Substitutions in a nanobody designed against staphostatin B

The target was staphostatin B, a staphylococcal inhibitor of the cysteine protease staphopain B. The site lay across several strands and their neighboring loops, and mixed hydrophobic, polar and acidic side chains.

Target sequence: MDKININVKYLESLSKAEEELLNHFKGEWISQDDSLSVNIRILFAEPSDLEDIYDIKTISTTDNELTLSQTSTQDFVVCLKKKDLQHISYEVMDIEGIGSSKPYLLEKG

The binder was a nanobody, with the usual variable loops CDR1, CDR2 and CDR3. Its residues were numbered sequentially along the chain, as were the target's, rather than by an antibody convention.

Starting design: EVQLVESGGGLVQAGGSLRLSCVASGIDIDDATMAWYRQPPGNERDWVATIIGGRTKYADSVKGRFTVSRDNAKNTLYLQMNSLEPEDTATYYCWDPPRNIWGQGTLVTVSS

Co-folded model of the target and the binder:
Amino acid sequence: MDKININVKYLESLSKAEEELLNHFKGEWISQDDSLSVNIRILFAEPSDLEDIYDIKTISTTDNELTLSQTSTQDFVVCLKKKDLQHISYEVMDIEGIGSSKPYLLEKG
Amino acid sequence: EVQLVESGGGLVQAGGSLRLSCVASGIDIDDATMAWYRQPPGNERDWVATIIGGRTKYADSVKGRFTVSRDNAKNTLYLQMNSLEPEDTATYYCWDPPRNIWGQGTLVTVSS
């Protein structure tokens, strides 16, 4: 099982609805074939030595979607979508939209 | 688990060519989204190229000089680098974005 960590920097400007959507993504999410584990955390302070830190690029409560970017790989965007209370989709897209990874359906772990 | 191993780096004079390899295990590279990045000495890691299926993209600084390809039988991604310049000196990495897995890198040094 491959394990990734996604540490999301909190934005103080989020609405209550946007915070609720962001909080939905927190925790461990596991692919149906158990090949991938994605652990999502929200960071409220700037840590000095974590490397898997992401900034929120967009958040849409209408589309139930969160996109994240990382400085070291800013040509790619992580896209998270809420599917239901126990499922999210996870994919990585090229920032210019030419293509994306195969989306993973992840279940809350 | 996915693992990536780069090779083919070395010392080359300006104007020369090198071909880098990235051997993948644990994924089928045929349909994978893969990227090449490079880290010049003392600098941040820069995007070089992306391959998705049959489509490729290149950073402006390498367009026309670098070509990405893959050999599905060997599960290997290649970076062909032509007309090398001293500014191309860097450690080159292949990357699997969905699993956030990097190779250990291969050093390319271009002398003037």
């Amino acid at each position: 099982m491959d394990k990734i960590n996604i540490n999301v920097k909190y934005l103080e400007s989020l609405s209550k609805a946007e915070e609720e959507l962001l909080n939905h993504f927190k925790g461990e999410w596991i692919s149906q074939d158990d090949s991938l584990s994605v652990n999502i955390r929200i960071l409220f302070a700037e840590p000095s030595d974590l490397e898997d830190i992401y900034d929120i690029k967009t958040i849409s409560t209408t589309d139930n979607e969160l996109t994240l970017s990382q400085t070291s790989t800013q040509d790619f965007v992580v896209c998270l979508k809420k599917k239901d209370l126990q499922h999210i989709s996870y994919e990585v897209m090229d920032i210019e939209g030419i293509g994306s990874s195969k989306p993973y359906l992840l279940e809350k772990g | 688990e996915v693992q990536l191993v780069e090779s083919g780096g070395g010392l080359v004079q300006a104007g020369g060519s090198l071909r880098l390899s990235c051997v993948a295990s644990g994924i089928d590279i045929d349909d994978a989204t893969m990227a090449w990045y490079r880290q010049p000495p003392g600098n941040e890691r820069d995007w070089v190229a992306t391959i998705i299926g049959g489509r490729t993209k290149y950073a402006d600084s390498v367009k026309g000089r670098f070509t990405v390809s893959r050999d599905n039988a060997k599960n290997t991604l290649y970076l062909q680098m032509n007309s090398l310049e001293p500014e191309d000196t860097a450690t080159y990495y292949c990357w699997d974005p969905p699993r956030n897995i990097w190779g250990q890198g291969t050093l390319v040094t271009v002398s003037s």

The target's strands contributed Phe76, Tyr90, Val92 and Tyr104, along with the acidic Asp2 and Asp94. Its loops added Asp52, Gln70, Thr73, Asp75, Glu96 and the stretch from Ile98 to Ser101. Every structure and effect described here came from computational prediction, and none was measured. Each candidate was made from the working design, the best one up to that point, and compared with it.

Candidate 1. We begin in CDR3, with asparagine 100 to tyrosine. The asparagine made a hydrogen bond to the target's Asp52. On this prediction, the substitution would have made binding much weaker, and it was dropped. The model could no longer place the nanobody with confidence. A spot that suited a compact amide may have had no room for an aromatic ring.

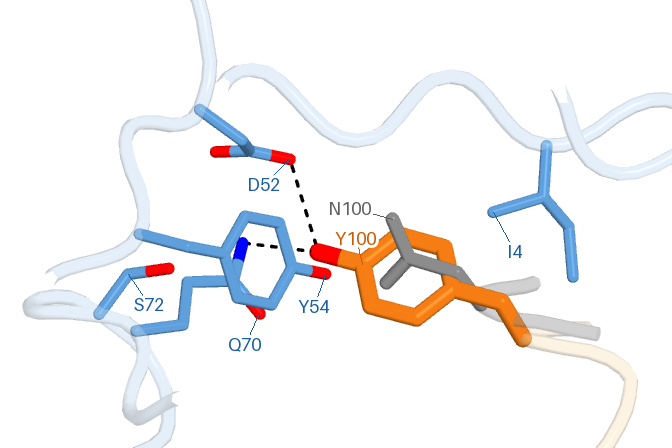
Asparagine 100 to tyrosine near the target's Asp52, Tyr54 and Gln70, with the old side chain gray, the new one orange and target residues blue. Only one of the repeated predictions is pictured each time, with dashes for its possible hydrogen bonds; the text goes by what most predictions agree on, which may be fewer bonds.

Candidate 2. In CDR1, the substitution was threonine 33 to tyrosine. The threonine only grazed the target's Phe76, Ser100 and Ser101. Predicted affinity stayed about the same, so the threonine remained. The tyrosine reached the target's Val92, Met93 and Ser101, but the binder's Ala35 and Thr50 lost their packing against Phe76. The large ring probably gained contact at its neighbors' expense.

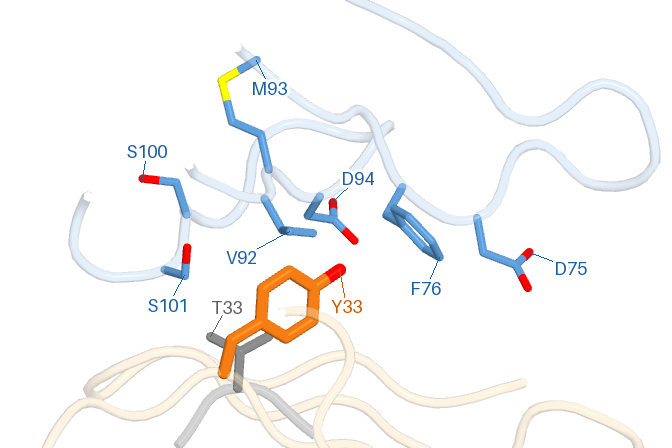
Threonine 33 to tyrosine, with the target's Phe76, Val92, Met93 and Ser101.

Candidate 3. Back in CDR3 came arginine 99 to tyrosine. The arginine formed a salt bridge with the target's Asp2, hydrogen-bonded to its Ser35 and Tyr104, and lay against its Leu36. In this model, the substitution appeared to leave the nanobody far worse at binding, and it was discarded. No reliable complex emerged. Tyrosine has no positive charge to offer an aspartate, which was a likely cause.

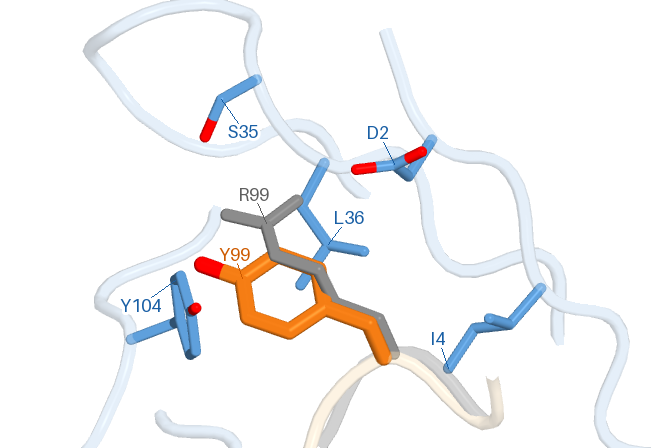
Arginine 99 to tyrosine, overlaid on the earlier design's pose, with the target's Asp2, Ser35, Leu36 and Tyr104.

Candidate 4. In CDR2, the change was threonine 50 to tyrosine. The threonine rested against the target's Phe76. The prediction was that binding would be essentially no different, and the working design stood. The tyrosine kept Phe76 and also packed against and hydrogen-bonded to the target's Asp94. Those additions brought no evident benefit, perhaps because a new hydrogen bond to an aspartate must displace one from water.

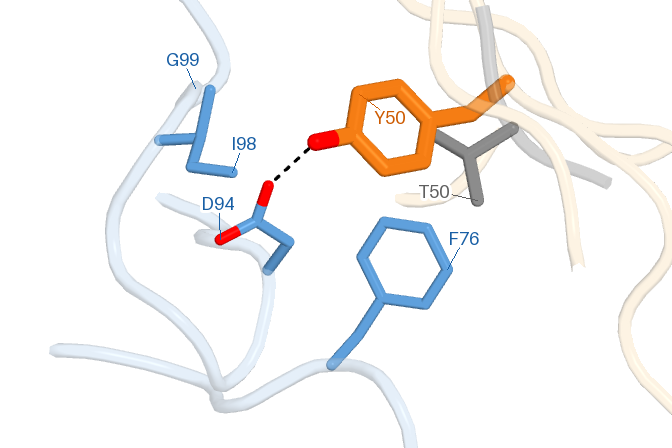
Threonine 50 to tyrosine, with the target's Phe76 and Asp94.

Candidate 5. Next was alanine 35 to lysine, in CDR1, where the alanine's methyl group touched the target's Phe76. Predicted affinity for the lysine variant fell sharply, and the alanine was kept. The binder's placement became uncertain. A long, charged side chain was presumably hard to accommodate where a methyl group already reached the ring.

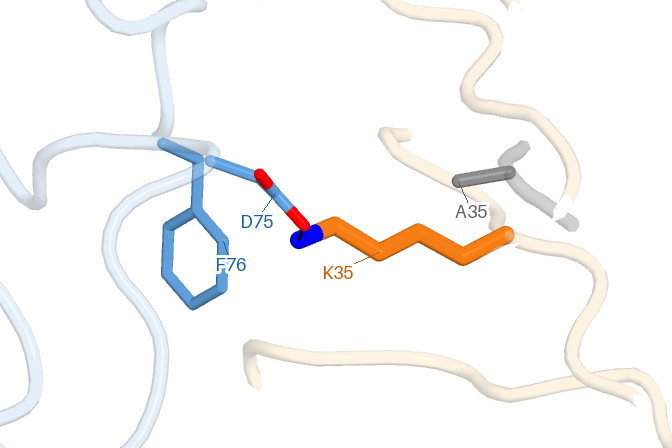
Alanine 35 to lysine, beside the target's Asp75 and Phe76.

Candidate 6. This one took lysine 57 to serine, in CDR2. The lysine formed salt bridges with the target's Asp94 and Glu96 and lay along its Ile98. In the model, serine left the nanobody much worse at binding, so it was rejected. There was no dependable pose to inspect. Serine is short and neutral, and most likely could neither reach nor balance the acidic pair.

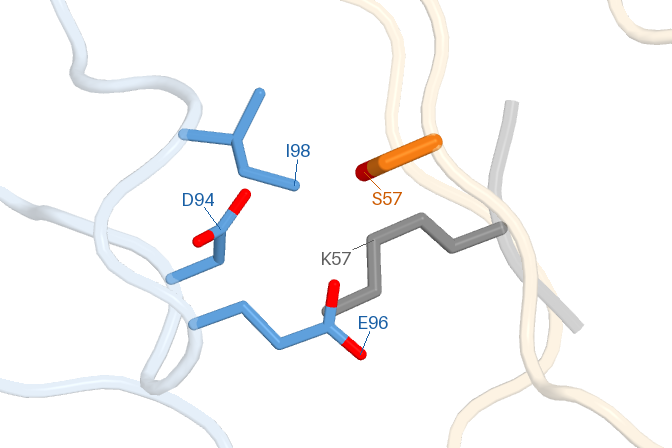
Lysine 57 to serine, with the target's Asp94, Glu96 and Ile98.

Candidate 7. We return to CDR1 for threonine 33 to glutamate, replacing the side chain that brushed the target's Phe76, Ser100 and Ser101. On this prediction, binding would have been far weaker, and the glutamate was set aside. The model did not settle on a complex. A negative charge was probably unwelcome beside the target's hydrophobic Phe76 and Val92, with its acidic Asp94 nearby.

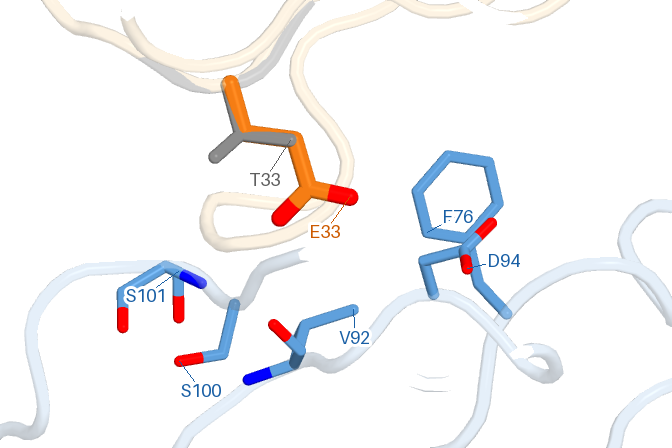
Threonine 33 to glutamate, overlaid on the earlier design's pose, with the target's Phe76, Val92 and Asp94.

Candidate 8. In CDR3, the substitution was arginine 99 to proline, at the residue that paired with the target's Asp2 and hydrogen-bonded to its Ser35 and Tyr104. Predicted affinity dropped steeply, and the arginine stayed. Again no trustworthy pose was found. Proline may have strained the loop, but the simplest explanation covering both proline and tyrosine was the loss of arginine's long, positively charged side chain.

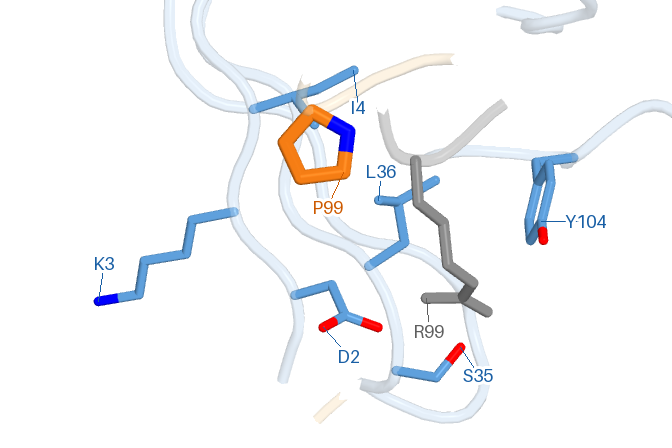
Arginine 99 to proline, overlaid on the earlier design's pose, with the target's Asp2, Ser35 and Tyr104.

Candidate 9. In CDR2 came isoleucine 52 to valine. The isoleucine sat against the target's Gly99. In this model, valine appeared to leave the nanobody no better or worse at binding, and it was not adopted. It touched the target's Ile98, Gly99 and Ser100. Being only one carbon shorter, it probably offered that loop much the same hydrophobic surface.

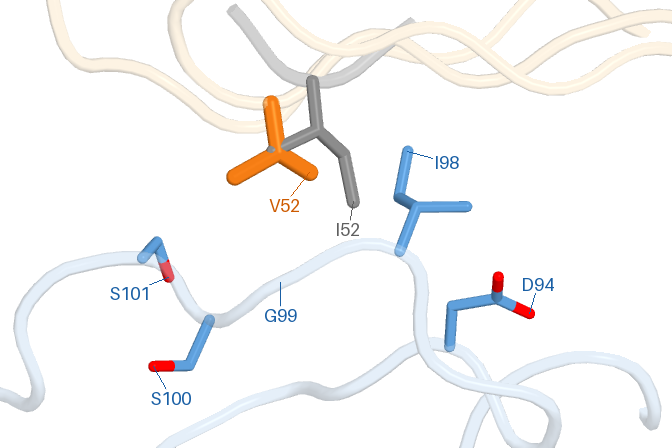
Isoleucine 52 to valine, with the target's Ile98, Gly99 and Ser100.

Candidate 10. The substitution here was alanine 35 to leucine, again at the CDR1 residue touching the target's Phe76. The prediction was for much weaker binding, and the working design was unchanged. The variant could not be positioned with any certainty. Since hydrophobic leucine fared as badly as charged lysine, the likely problem was size.

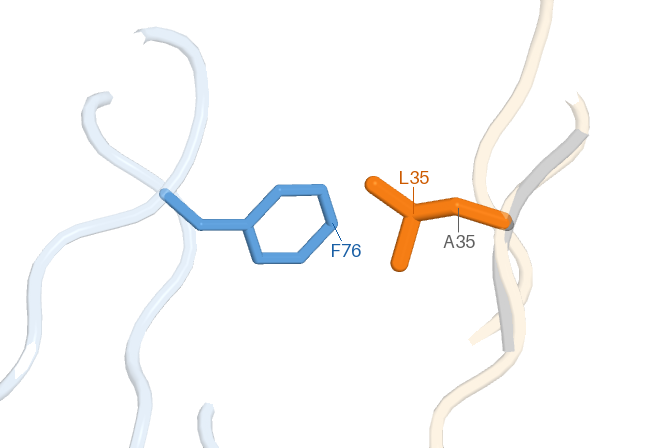
Alanine 35 to leucine, overlaid on the earlier design's pose, beside the target's Phe76.

Candidate 11. Also in CDR1 was threonine 33 to leucine, where the threonine made only glancing contact with the target's Phe76, Ser100 and Ser101. Predicted affinity went up, and this became the working design. Leucine packed against the target's Phe76, Val92 and Ser101, while the binder's Thr50 gained contact with the target's Ile98. It seemed to fill a hydrophobic gap without tyrosine's bulk or glutamate's charge.

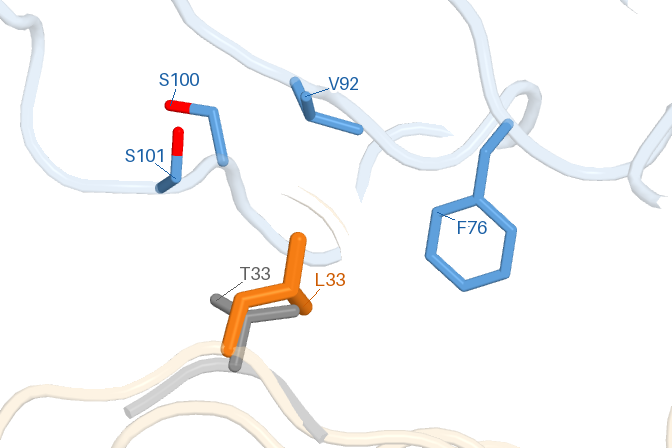
Threonine 33 to leucine, with the target's Phe76, Val92 and Ser101.

Candidate 12. With Leu33 in place, the next change was isoleucine 52 to tryptophan. This CDR2 isoleucine now touched the target's Ile98, Gly99 and Ser100. In the model, the nanobody appeared about as good at binding as before, so isoleucine stayed. Tryptophan lay against Ile98 and Gly99 and hydrogen-bonded to the Ile98 backbone, but the binder's Thr50 and Arg55 lost their packing on that residue. Gains and losses may have cancelled.

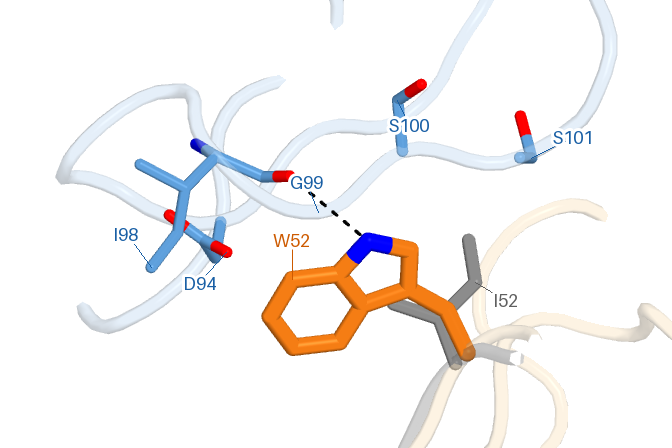
Isoleucine 52 to tryptophan, with the target's Ile98, Gly99 and Ser100.

Candidate 13. Further along CDR2 was threonine 56 to asparagine. The threonine scarcely reached the target's Ile98. On this prediction, the substitution would have made little difference to binding, and it was not carried forward. The asparagine had no consistent contact with the target, which suggested a position on the fringe of the interface.

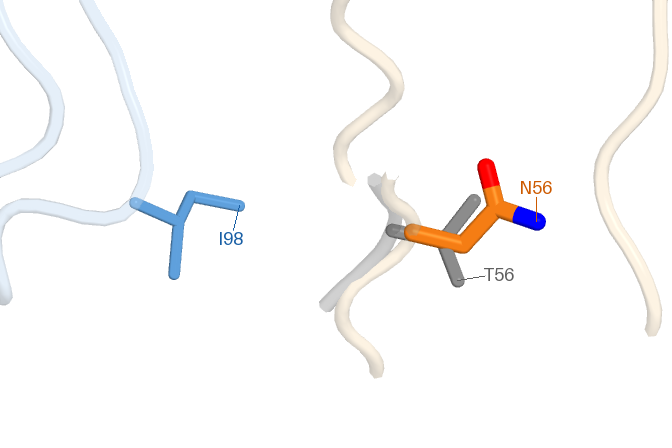
Threonine 56 to asparagine, near the target's Ile98.

Candidate 14. In CDR3, the change was proline 98 to valine. The proline's backbone hydrogen-bonded to the target's Tyr90, and the residue packed against its Ser101. Predicted affinity rose, and Val98 joined Leu33 in the working design. Valine kept the backbone bond and packed against the target's Val92 and Tyr104. Some neighboring contacts went, including the hydrogen bond from the binder's Arg99 to Tyr104, but a better hydrophobic fit probably outweighed them.

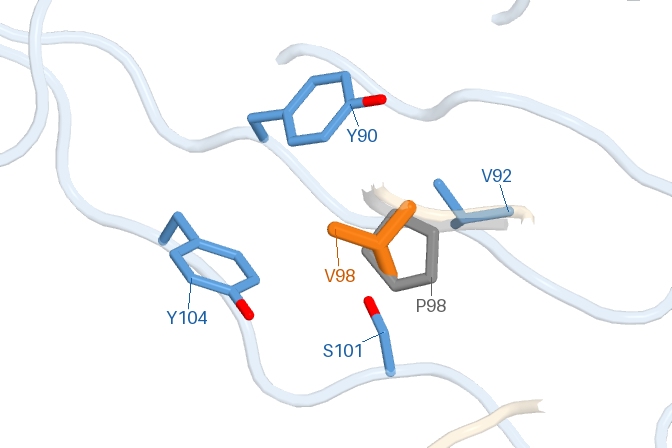
Proline 98 to valine, with the target's Tyr90, Val92, Ser101 and Tyr104.

Candidate 15. Then came threonine 50 to isoleucine, in CDR2, where the threonine now touched the target's Phe76 and Ile98. In this model, the substitution appeared to leave the nanobody far worse at binding, and it was rejected. Isoleucine kept those contacts and added the target's Asp94, while the binder's Ile52 lost the target's Gly99. This hardly explained so large a fall. Possibly Asp94 tolerated a neighbor bearing a hydroxyl, as threonine and tyrosine do, better than a purely nonpolar one.

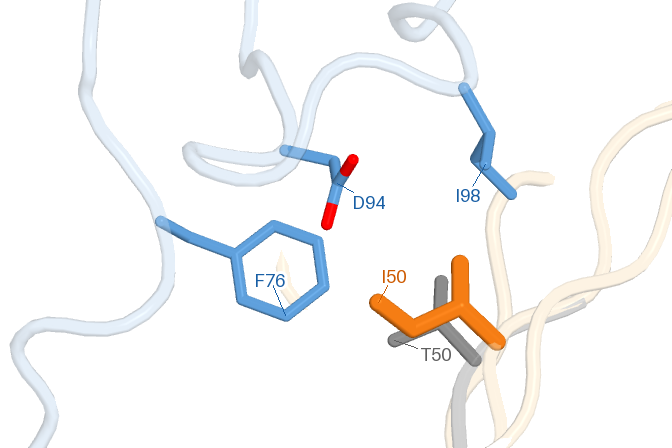
Threonine 50 to isoleucine, with the target's Phe76, Asp94 and Ile98.

Candidate 16. A charge was reversed in CDR2, with arginine 55 to glutamate. The arginine lay against the target's Ile98 and hydrogen-bonded to its backbone. Binding was predicted to be about the same, and the arginine was retained. Glutamate made no lasting contact with the target, so the arginine's interactions had apparently contributed little.

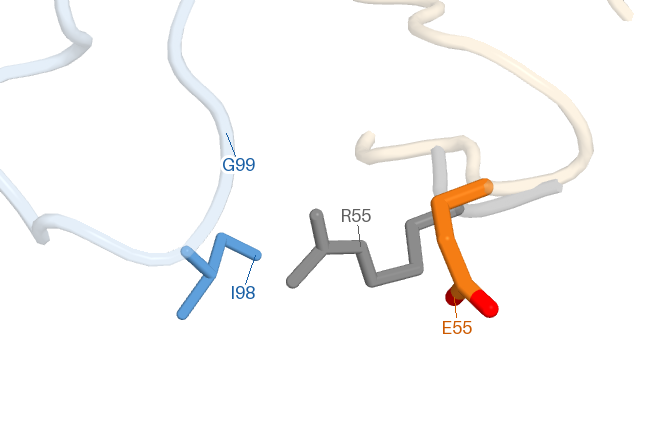
Arginine 55 to glutamate, with the target's Ile98 and Gly99.

Candidate 17. Isoleucine 52 to tryptophan came up again, now with both Leu33 and Val98 present. The isoleucine still touched the target's Ile98, Gly99 and Ser100. Predicted affinity went up, and Trp52 entered the working design. The ring covered Ile98 and Gly99, and the binder's Leu33 gained the target's Ser100 and Ser101, though other CDR2 contacts with Ile98 were lost. Only Val98 distinguished this from candidate 12, so the benefit may have depended on it. The contacts did not make clear why.

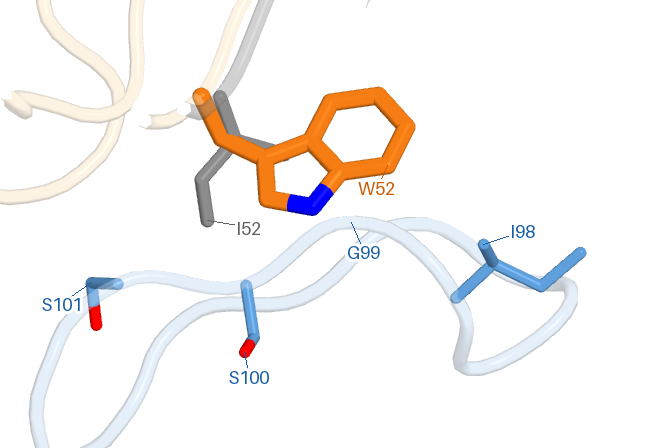
Isoleucine 52 to tryptophan, with the target's Ile98, Gly99, Ser100 and Ser101.

Candidate 18. In CDR1, the substitution was alanine 32 to asparagine. The alanine had no regular contact with the target. In this model, the nanobody appeared no better or worse at binding, and the alanine stayed. The asparagine did not engage the target either, which probably explained the result, although the binder's Pro97 lost contact with the target's Phe76.

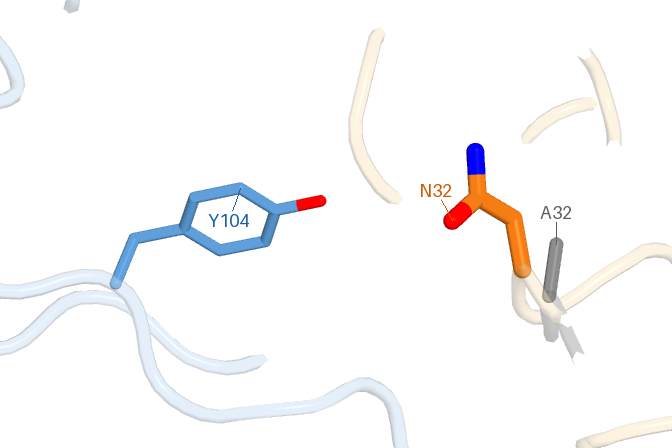
Alanine 32 to asparagine, with the target's Tyr104.

The best design overall was therefore candidate 17, carrying threonine 33 to leucine, proline 98 to valine and isoleucine 52 to tryptophan. Its interface was modelled with confidence, and it was predicted to bind far better than the starting design.

Final design: EVQLVESGGGLVQAGGSLRLSCVASGIDIDDALMAWYRQPPGNERDWVATIWGGRTKYADSVKGRFTVSRDNAKNTLYLQMNSLEPEDTATYYCWDPVRNIWGQGTLVTVSS

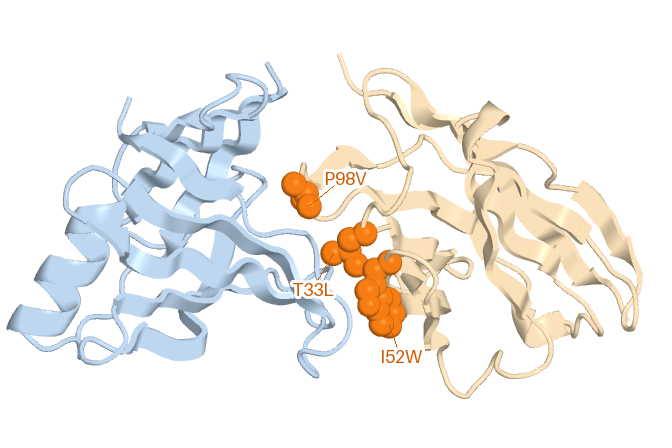
The whole final complex, with the target pale blue, the binder pale orange and the side chains that differ from the start as orange spheres.

So what did this target want from a binder? The predictions favored close hydrophobic packing over the target's Phe76, Val92 and Tyr104, with leucine at binder position 33, valine at 98 and a small alanine at 35. Once Leu33 and Val98 were both present, they also favored tryptophan at 52, against the target's Ile98 and Gly99. The binder's Tyr37, Trp47, Trp95, Pro97 and Trp102 covered the target's Thr73, Asp75 and Phe76, but were never varied.

Around that packing, the predictions favored matching the target's acids: the binder's Lys57 for Asp94 and Glu96, its Arg99 for Asp2, and its compact, polar Asn100 for Asp52 and Gln70. Binder positions 32, 55 and 56 were indifferent to the changes tried. What the predictions argued against was losing the positive charge at 57 or 99, adding bulk at 35 or 100, placing an acid at 33, and exchanging the threonine at 50 for a purely nonpolar isoleucine.